Student: The target is flagellar protein FlgN from Myxococcia.

Target sequence: MNERLFQALAIIRAIEEHSLRMREALAASDLAAASAALAERQRLVSSLVDIDTRALGTAPDQRRGPEDEISKKIKELIASGEALISSFLKARDDIREKRRQNAVAREALRSYLCQDGNSINTRVVDG

Starting minibinder: SEEKKEAKKIFKEEAEKLKKVFKKLKEIVKDFLKEDLGVEVETEEEIEEIEEEEEEEGEEEEENLELAKLLIQAIKQYKKLIKLAKKKIKKNQ

Structure prediction before any mutation:
């Protein structure tokens, strides 16, 4: 009973740790590191679901324990999710800005290469 | 008895907040897919199916695709967390 509660709380804590790693990777535009942190978080979430599924097979009396602690940890996961949303929005904005800057740079280069000094009007050879 | 009723009420409120986070995340993914990948999706199931259509594209589109995959995976994880919250609500009745 208490062993499964301790396992669940430890898993939730690890989920929070990898959520922070994912946010930090997103802020640094390191999508590979963000992907790795998200993969670890996926395994941890699946483990948490598995522990809760096993608890459903036990006698009802066990549900009187420290449910406030699990509820508190769910609240912390909610807050972490809102922070994660902000990190995704920032990463999206960074990608859009990078794309916009690249497009401006390409147009500037193209205009420079097509200016009079770079455009050669050759009528010397026509066949 | 009244303490149990109050605890159930508080737990239901927290589960609803978790659902709101999930809904916001889905809206962000839907907007990102439409605005940055040109893909319109209407349902959660359509969003989840995008992972099965992996294609290599240019470097700029590769970053967008990779971020979309991360967002979709995050949605799947929150879906599991919402299922957990729903189970806890039923157990607290």
């Amino acid at each position: 009973m208490n062993e499964r509660l301790f396992q669940a709380l430890a898993i939730i804590r690890a989920i929070e740790e990898h959520s922070l790693r994912m946010r930090e990777a997103l802020a640094a535009s390191d999508l590979a590191a963000a992907s790795a942190a998200l993969a670890e978080r996926q395994r941890l979430v699946s483990s948490l679901v598995d522990i809760d599924t096993r608890a459903l097979g036990t006698a009802p009396d066990q549900r009187r324990g420290p449910e406030d602690e699990i509820s508190k940890k769910i609240k912390e996961l909610i807050a972490s999710g809102e922070a994660l949303i902000s990190s995704f929005l920032k990463a999206r904005d960074d990608i859009r800005e990078k794309r916009r800057q690249n497009a401006v740079a390409r147009e500037a280069l193209r205009s420079y290469l097509c200016q009079d000094g770079n455009s050669i009007n050759t009528r010397v050879v026509d066949g | 008895s009244e303490e149990k009723k109050e605890a159930k009420k508080i737990f239901k409120e927290e589960a609803e907040k978790l659902k709101k986070v999930f809904k916001k995340l889905k809206e962000i993914v839907k907007d990102f897919l439409k605005e940055d990948l040109g893909v319109e999706v209407e349902t959660e199931e359509e969003i989840e199916e995008i992972e099965e259509e992996e294609e290599e594209e240019g470097e700029e589109e590769e970053e967008n695709l990779e971020l979309a995959k991360l967002l979709i995976q995050a949605i799947k994880q929150y879906k599991k967390l919402i299922k957990l919250a729903k189970k806890k609500i039923k157990k607290n009745q």

Tutor: Every structure and outcome we discuss is a computed prediction, with no measurement behind it.

Student: The first trial combines D31→S, Q77→N and Y78→H in the binder. Does that raise, lower or preserve predicted binding?

Tutor: It lowers it, so the starting design remains the current lead. Neither version has a reliable placement on the target, so contacts cannot explain the drop.

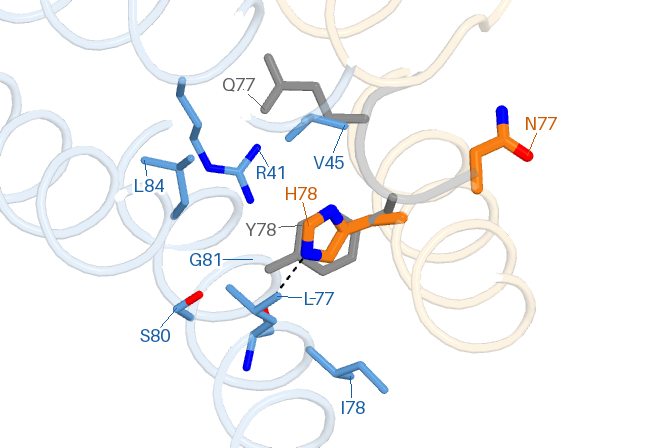
Binder substitutions Y78→H and Q77→N with target R41, V45 and L84; close-ups show old side chains in gray, new ones in orange and target residues in blue. In every panel, a dashed line is a polar contact in that particular model; only those that persist from model to model count as bonds in the text.

Student: Do N64→W and K91→N make it bind better in the prediction?

Tutor: No, predicted binding stays about the same, and neither is kept. Both sit in the binder's third helix, and the docking remains too uncertain to assign them partners.

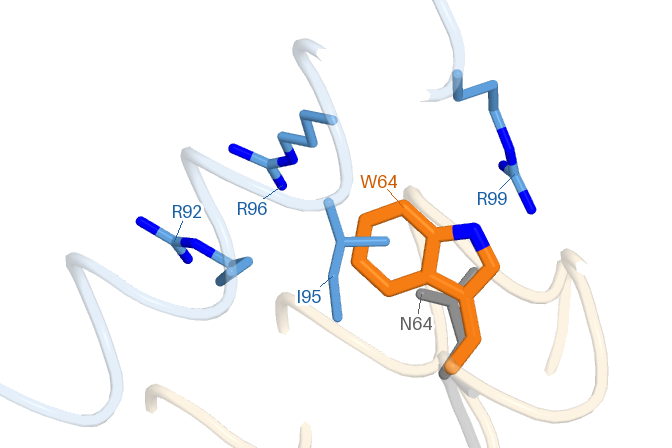
Binder N64→W with target R92, I95, R96 and R99.

Student: Is predicted binding diminished with L84→Q?

Tutor: Yes, diminished, so the leucine stays. A greasy third-helix side chain becomes polar, which could cost hydrophobic contact, but neither version docks convincingly enough to tell.

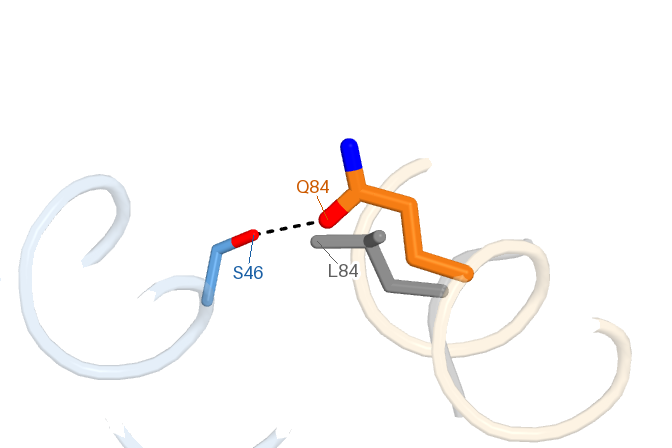
Binder L84→Q with target S46, the old binder laid onto the new pose.

Student: Do K80→Q and K88→V raise, lower or preserve predicted binding?

Tutor: They roughly preserve it. This variant does have a credible placement: binder Q80 hydrogen-bonds to target Q42 and S46 and rests against V45, while binder V88 has no consistent partner. Still, the starting design remains the current lead.

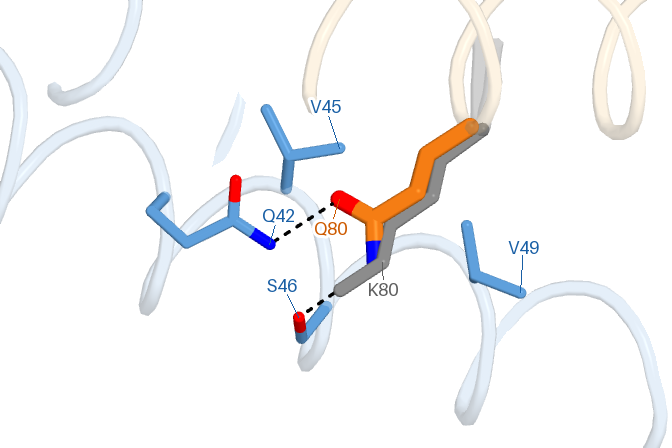
Binder K80→Q with target Q42, V45, S46 and V49.

Student: Would E63→F with Q77→M be expected to bind better?

Tutor: No, it is predicted to bind worse, and both are dropped. Two polar third-helix residues become hydrophobic, but without a trustworthy arrangement I cannot say which matters.

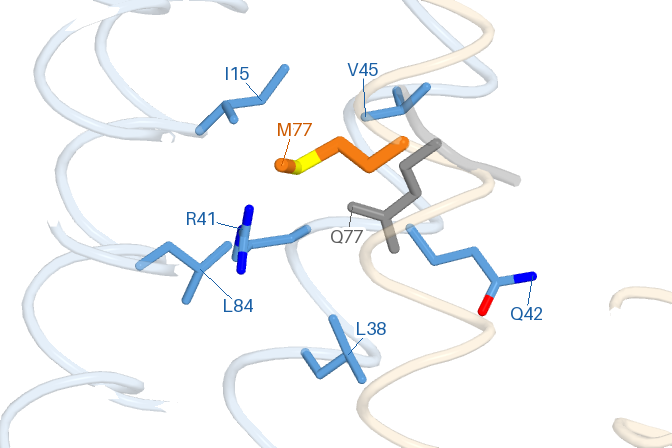
Binder Q77→M with target L38, R41, Q42 and V45.

Student: Does D31→E diminish predicted binding?

Tutor: No, it enhances it, giving us a new current lead. The binder now docks credibly, with E31 on its first helix just grazing target R92. Glutamate keeps the negative charge and reaches one carbon farther, which may suit that arginine, though so faint a contact hardly explains the whole gain.

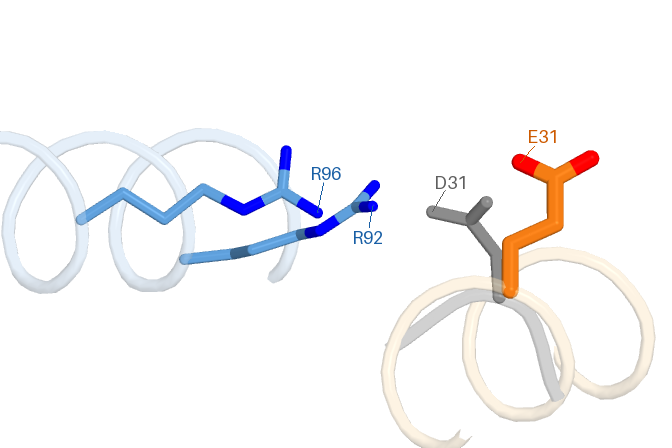
Binder D31→E with target R92 and R96.

Student: Which way does K80→M move predicted binding?

Tutor: It raises it, and M80 joins the current lead. Binder K80 lies against target V45; methionine keeps that contact and adds target S46, while binder Q77 gains a hydrogen bond to target Q42. An uncharged, flexible chain plausibly suits the surface around that valine better than lysine does.

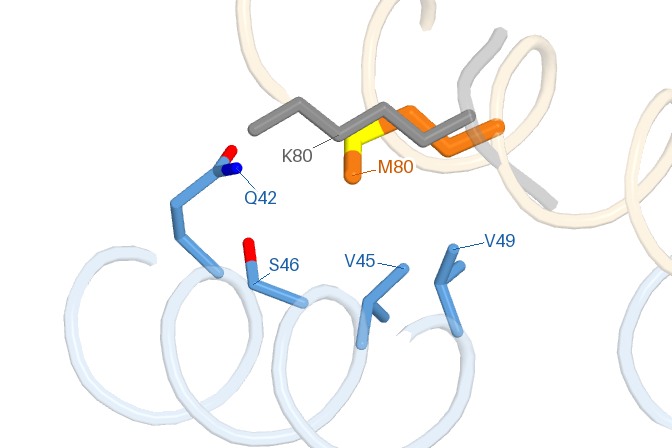
Binder K80→M with target Q42, V45, S46 and V49.

Student: Does K88→Q improve binding in the model?

Tutor: No, modelled binding is worse, so K88 stays. Near the end of the binder's third helix, this lysine forms a salt bridge with target D52 and touches I70. Glutamine lies against target L56 and S71 instead. Losing the charge pair is a likely cost in this design.

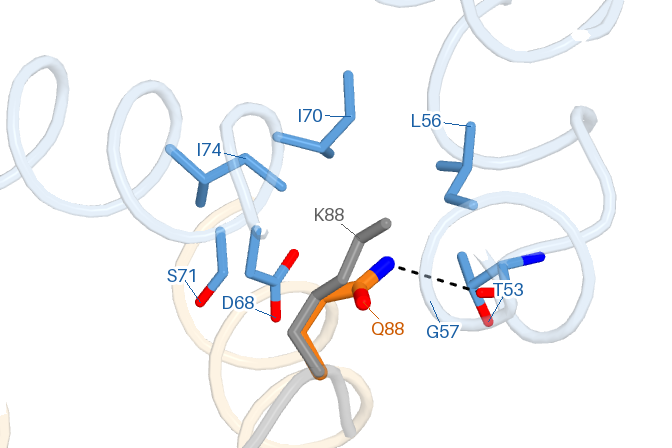
Binder K88→Q with target L56, I70 and S71.

Student: Is predicted binding diminished by E63→V?

Tutor: No, it is essentially undiminished, but the current lead keeps E63. Glutamate and valine both touch target I95, suggesting that either side chain's carbons can supply that contact.

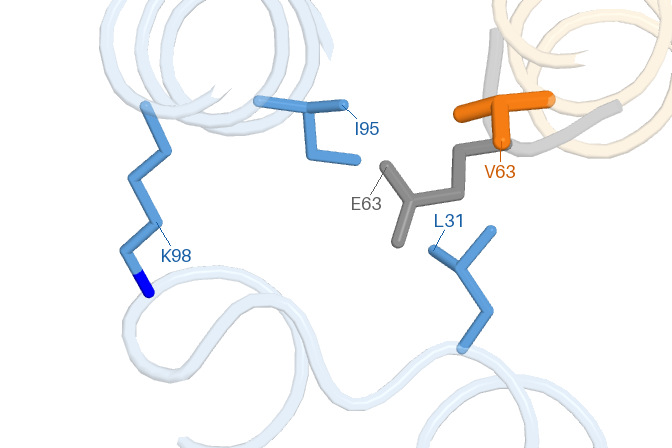
Binder E63→V with target L31, I95 and K98.

Student: Do L67→I and A85→Q raise, lower or preserve predicted binding?

Tutor: They lower it sharply, and neither is kept. Binder L67 sits against target F88, A91 and R92; isoleucine keeps R92 but trades the others for target L31 and I95. Binder Q85 presses on target I74 and I78, which alanine only brushes. Binder Y78 also loses target R41 and L84, hydrogen-bonding to E82 instead. A branched residue fitting poorly or a polar one crowding the isoleucines could shift the helix, but the pair does not separate those possibilities.

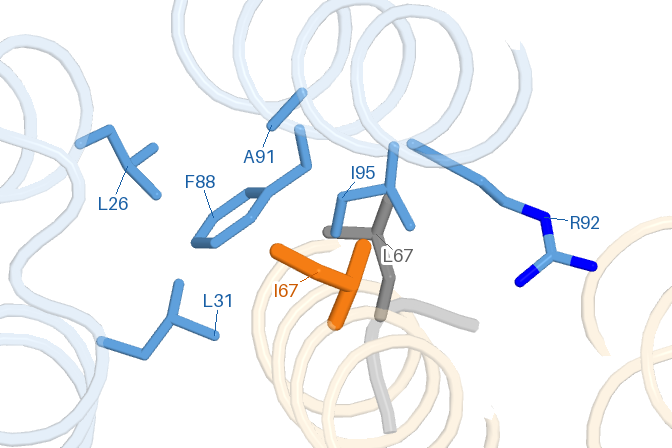
Binder L67→I with target L31, F88, A91, R92 and I95.

Student: Do V21→I and L67→F give better predicted binding?

Tutor: Yes, it goes up, and both enter the current lead. On the binder's first helix, V21 touches only target I78, whereas isoleucine also reaches G81, E82 and I85. Binder F67 retains leucine's partners and adds target L31 and I95. Binder E14, K17 and K24 gain contacts too, though Y78 and L81 lose some. Both larger side chains seem to fill hydrophobic space, but I cannot divide the credit.

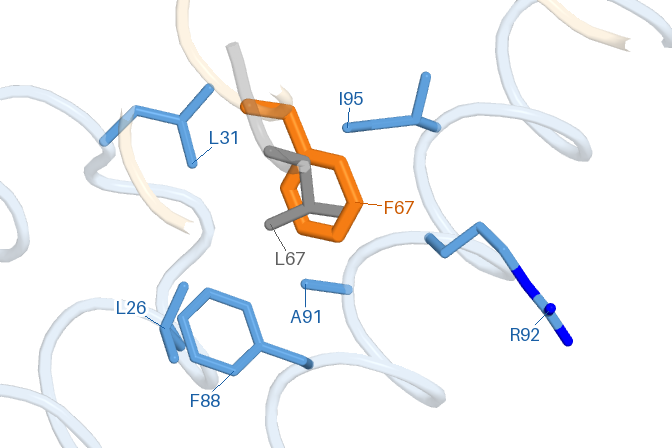
Binder L67→F with target L31, F88, A91, R92 and I95.

Student: Is predicted binding diminished with E3→I, A74→T and M80→L?

Tutor: No, it is enhanced, and all three carry forward. Binder I3 skims target D61 and R64, where glutamate has no regular contact. Binder T74 touches target F88 just as alanine does. Binder L80 keeps target V45 but gives up S46, and binder Q77 loses target L38. These modest shifts do not clearly account for the gain.

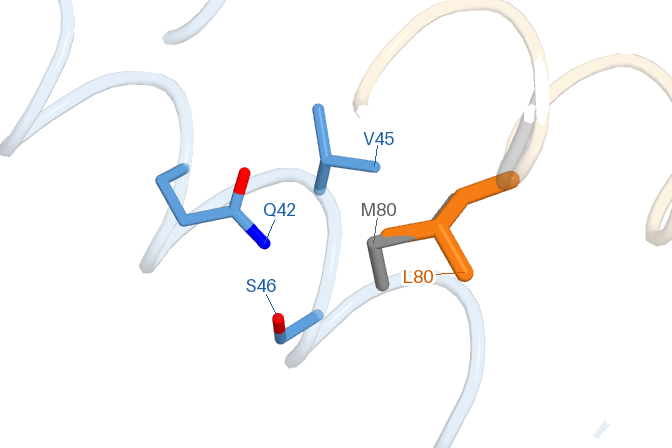
Binder M80→L with target Q42, V45 and S46.

Student: How do I10→V, I21→L and E31→L affect predicted binding?

Tutor: They lower it greatly, so the current lead stands. Binder position 10 merely trades a glancing contact with target S71 for one with K75. Binder L21 keeps target G81 but loses I78, E82 and I85. Leucine at binder position 31 cannot form glutamate's salt bridge to target R92. Binder E35 and D36 pick up bridges to target R96 and R92, apparently without compensating. The poorer fit at 21 and the lost charge at 31 are both suspects.

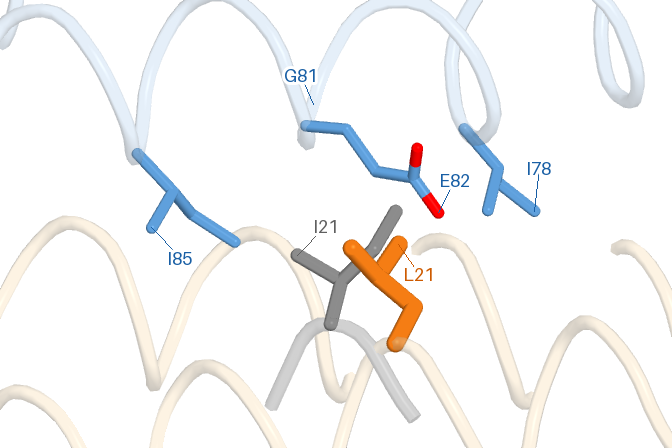
Binder I21→L with target I78, G81, E82 and I85.

Student: Are E6→K and K91→A predicted to make it bind better?

Tutor: Yes, predicted binding goes up, and this becomes the current lead. Neither position, near opposite ends of the binder, contacts the target consistently before or after. Elsewhere, binder E63 gains a salt bridge to target R99 and leaves I95. Any benefit looks indirect, and the contacts do not reveal its source.

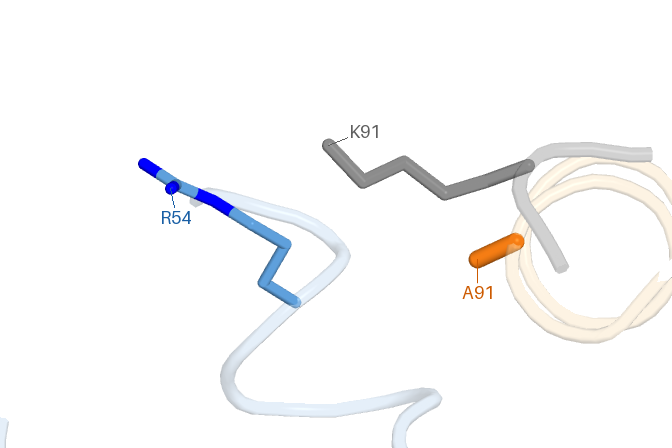
Binder K91→A with target R54.

Student: On this current lead, does K88→Q diminish predicted binding?

Tutor: No, this time it is about unchanged, and K88 is retained. Here the lysine rests on target L56 without the D52 salt bridge, while glutamine has no lasting partner. Binder F11 moves from target G57 to I74, and binder E14 gains a hydrogen bond to target S71. The lysine's charge may matter only when it has an acid to pair with.

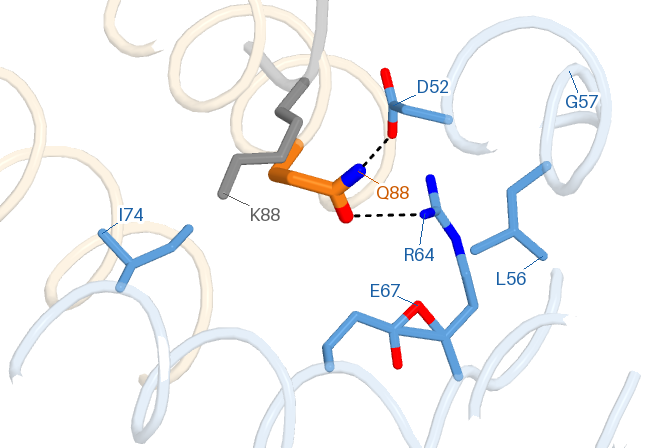
Binder K88→Q with target D52, L56, G57 and I74.

Student: Do L70→W and K87→F raise, lower or preserve predicted binding?

Tutor: They lower it severely, and both are discarded. Binder L70 nestles among target L31, A34, S35, L38 and F88, while binder K87 touches target T53. With the two aromatics, the binder no longer docks reliably. Tryptophan may be too bulky for that enclosed site, although F87 could contribute.

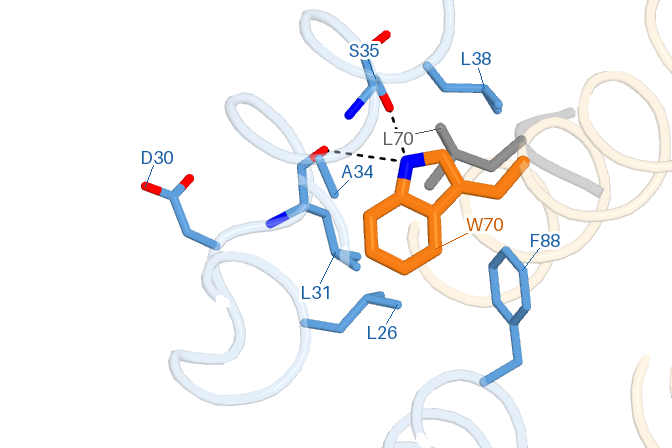
Binder L70→W with target L31, A34, S35, L38 and F88.

Student: Do L25→M and E63→A improve predicted binding?

Tutor: No, it gets worse, so the current lead is unchanged. Binder L25 touches target I85 and F88, while methionine keeps only I85. Binder A63 loses glutamate's salt bridges to target K98 and R99 and only brushes target L31 and I95. Binder D36 and N64 take up contact with target R99, but binder F67 loses target L31. Either substitution could be responsible. Valine is tolerated at 63 earlier, when those bridges are absent, so the charge may matter only in the later arrangement.

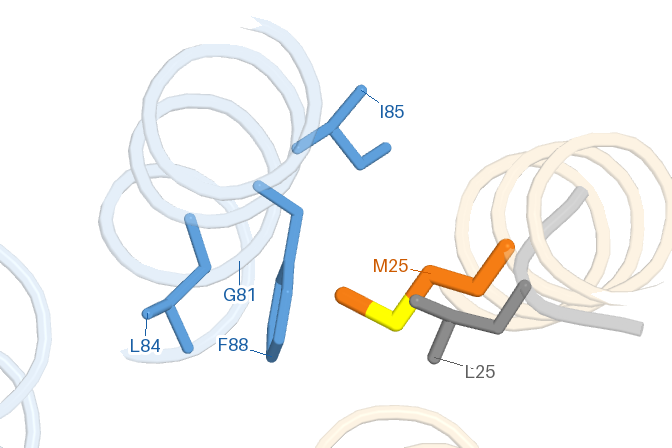
Binder L25→M with target G81, L84, I85 and F88.

Student: Which design is best overall?

Tutor: The current lead, carrying E3→I, E6→K, V21→I, D31→E, L67→F, A74→T, K80→L and K91→A. It is predicted to bind far better than the start, with a confidently modelled interface.

Final sequence: SEIKKKAKKIFKEEAEKLKKIFKKLKEIVKEFLKEDLGVEVETEEEIEEIEEEEEEEGEEEEENLEFAKLLIQTIKQYKLLIKLAKKKIKANQ

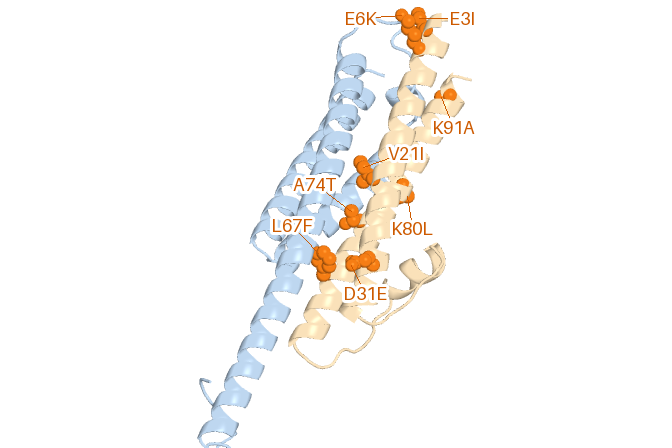
The whole final complex, with the target pale blue, the binder pale orange and side chains that differ from the start as orange spheres.

Student: What does this target want from a binder?

Tutor: The predictions favor two helices laying well-fitted hydrophobic side chains along the target's helices. On the binder's first helix, I21 and L25 cover the stretch from target I78 to F88. On its third, F67, L70, L71 and T74 gather around target F88, with the first two also reaching target L31. Farther along, binder L80 and L81 meet target V45, and binder L84 meets target L48 and L56.

Beside that core, the predictions favor acids facing the target's basic residues: binder E31 and D36 toward R92 and R96, and binder E60 and E63 toward K98, R99 and R106. Binder Q77 and Y78 supply hydrogen bonds around target R41 and Q42.

They argue against much greater bulk at binder position 70, glutamine at 84 or 85, and removing an acid that is forming a salt bridge. Shape also seems to count, since designs swapping leucine for isoleucine at 67, or the reverse at 21, fare much worse. Most of these cautions come from combined substitutions or uncertain placements, so they remain inferences.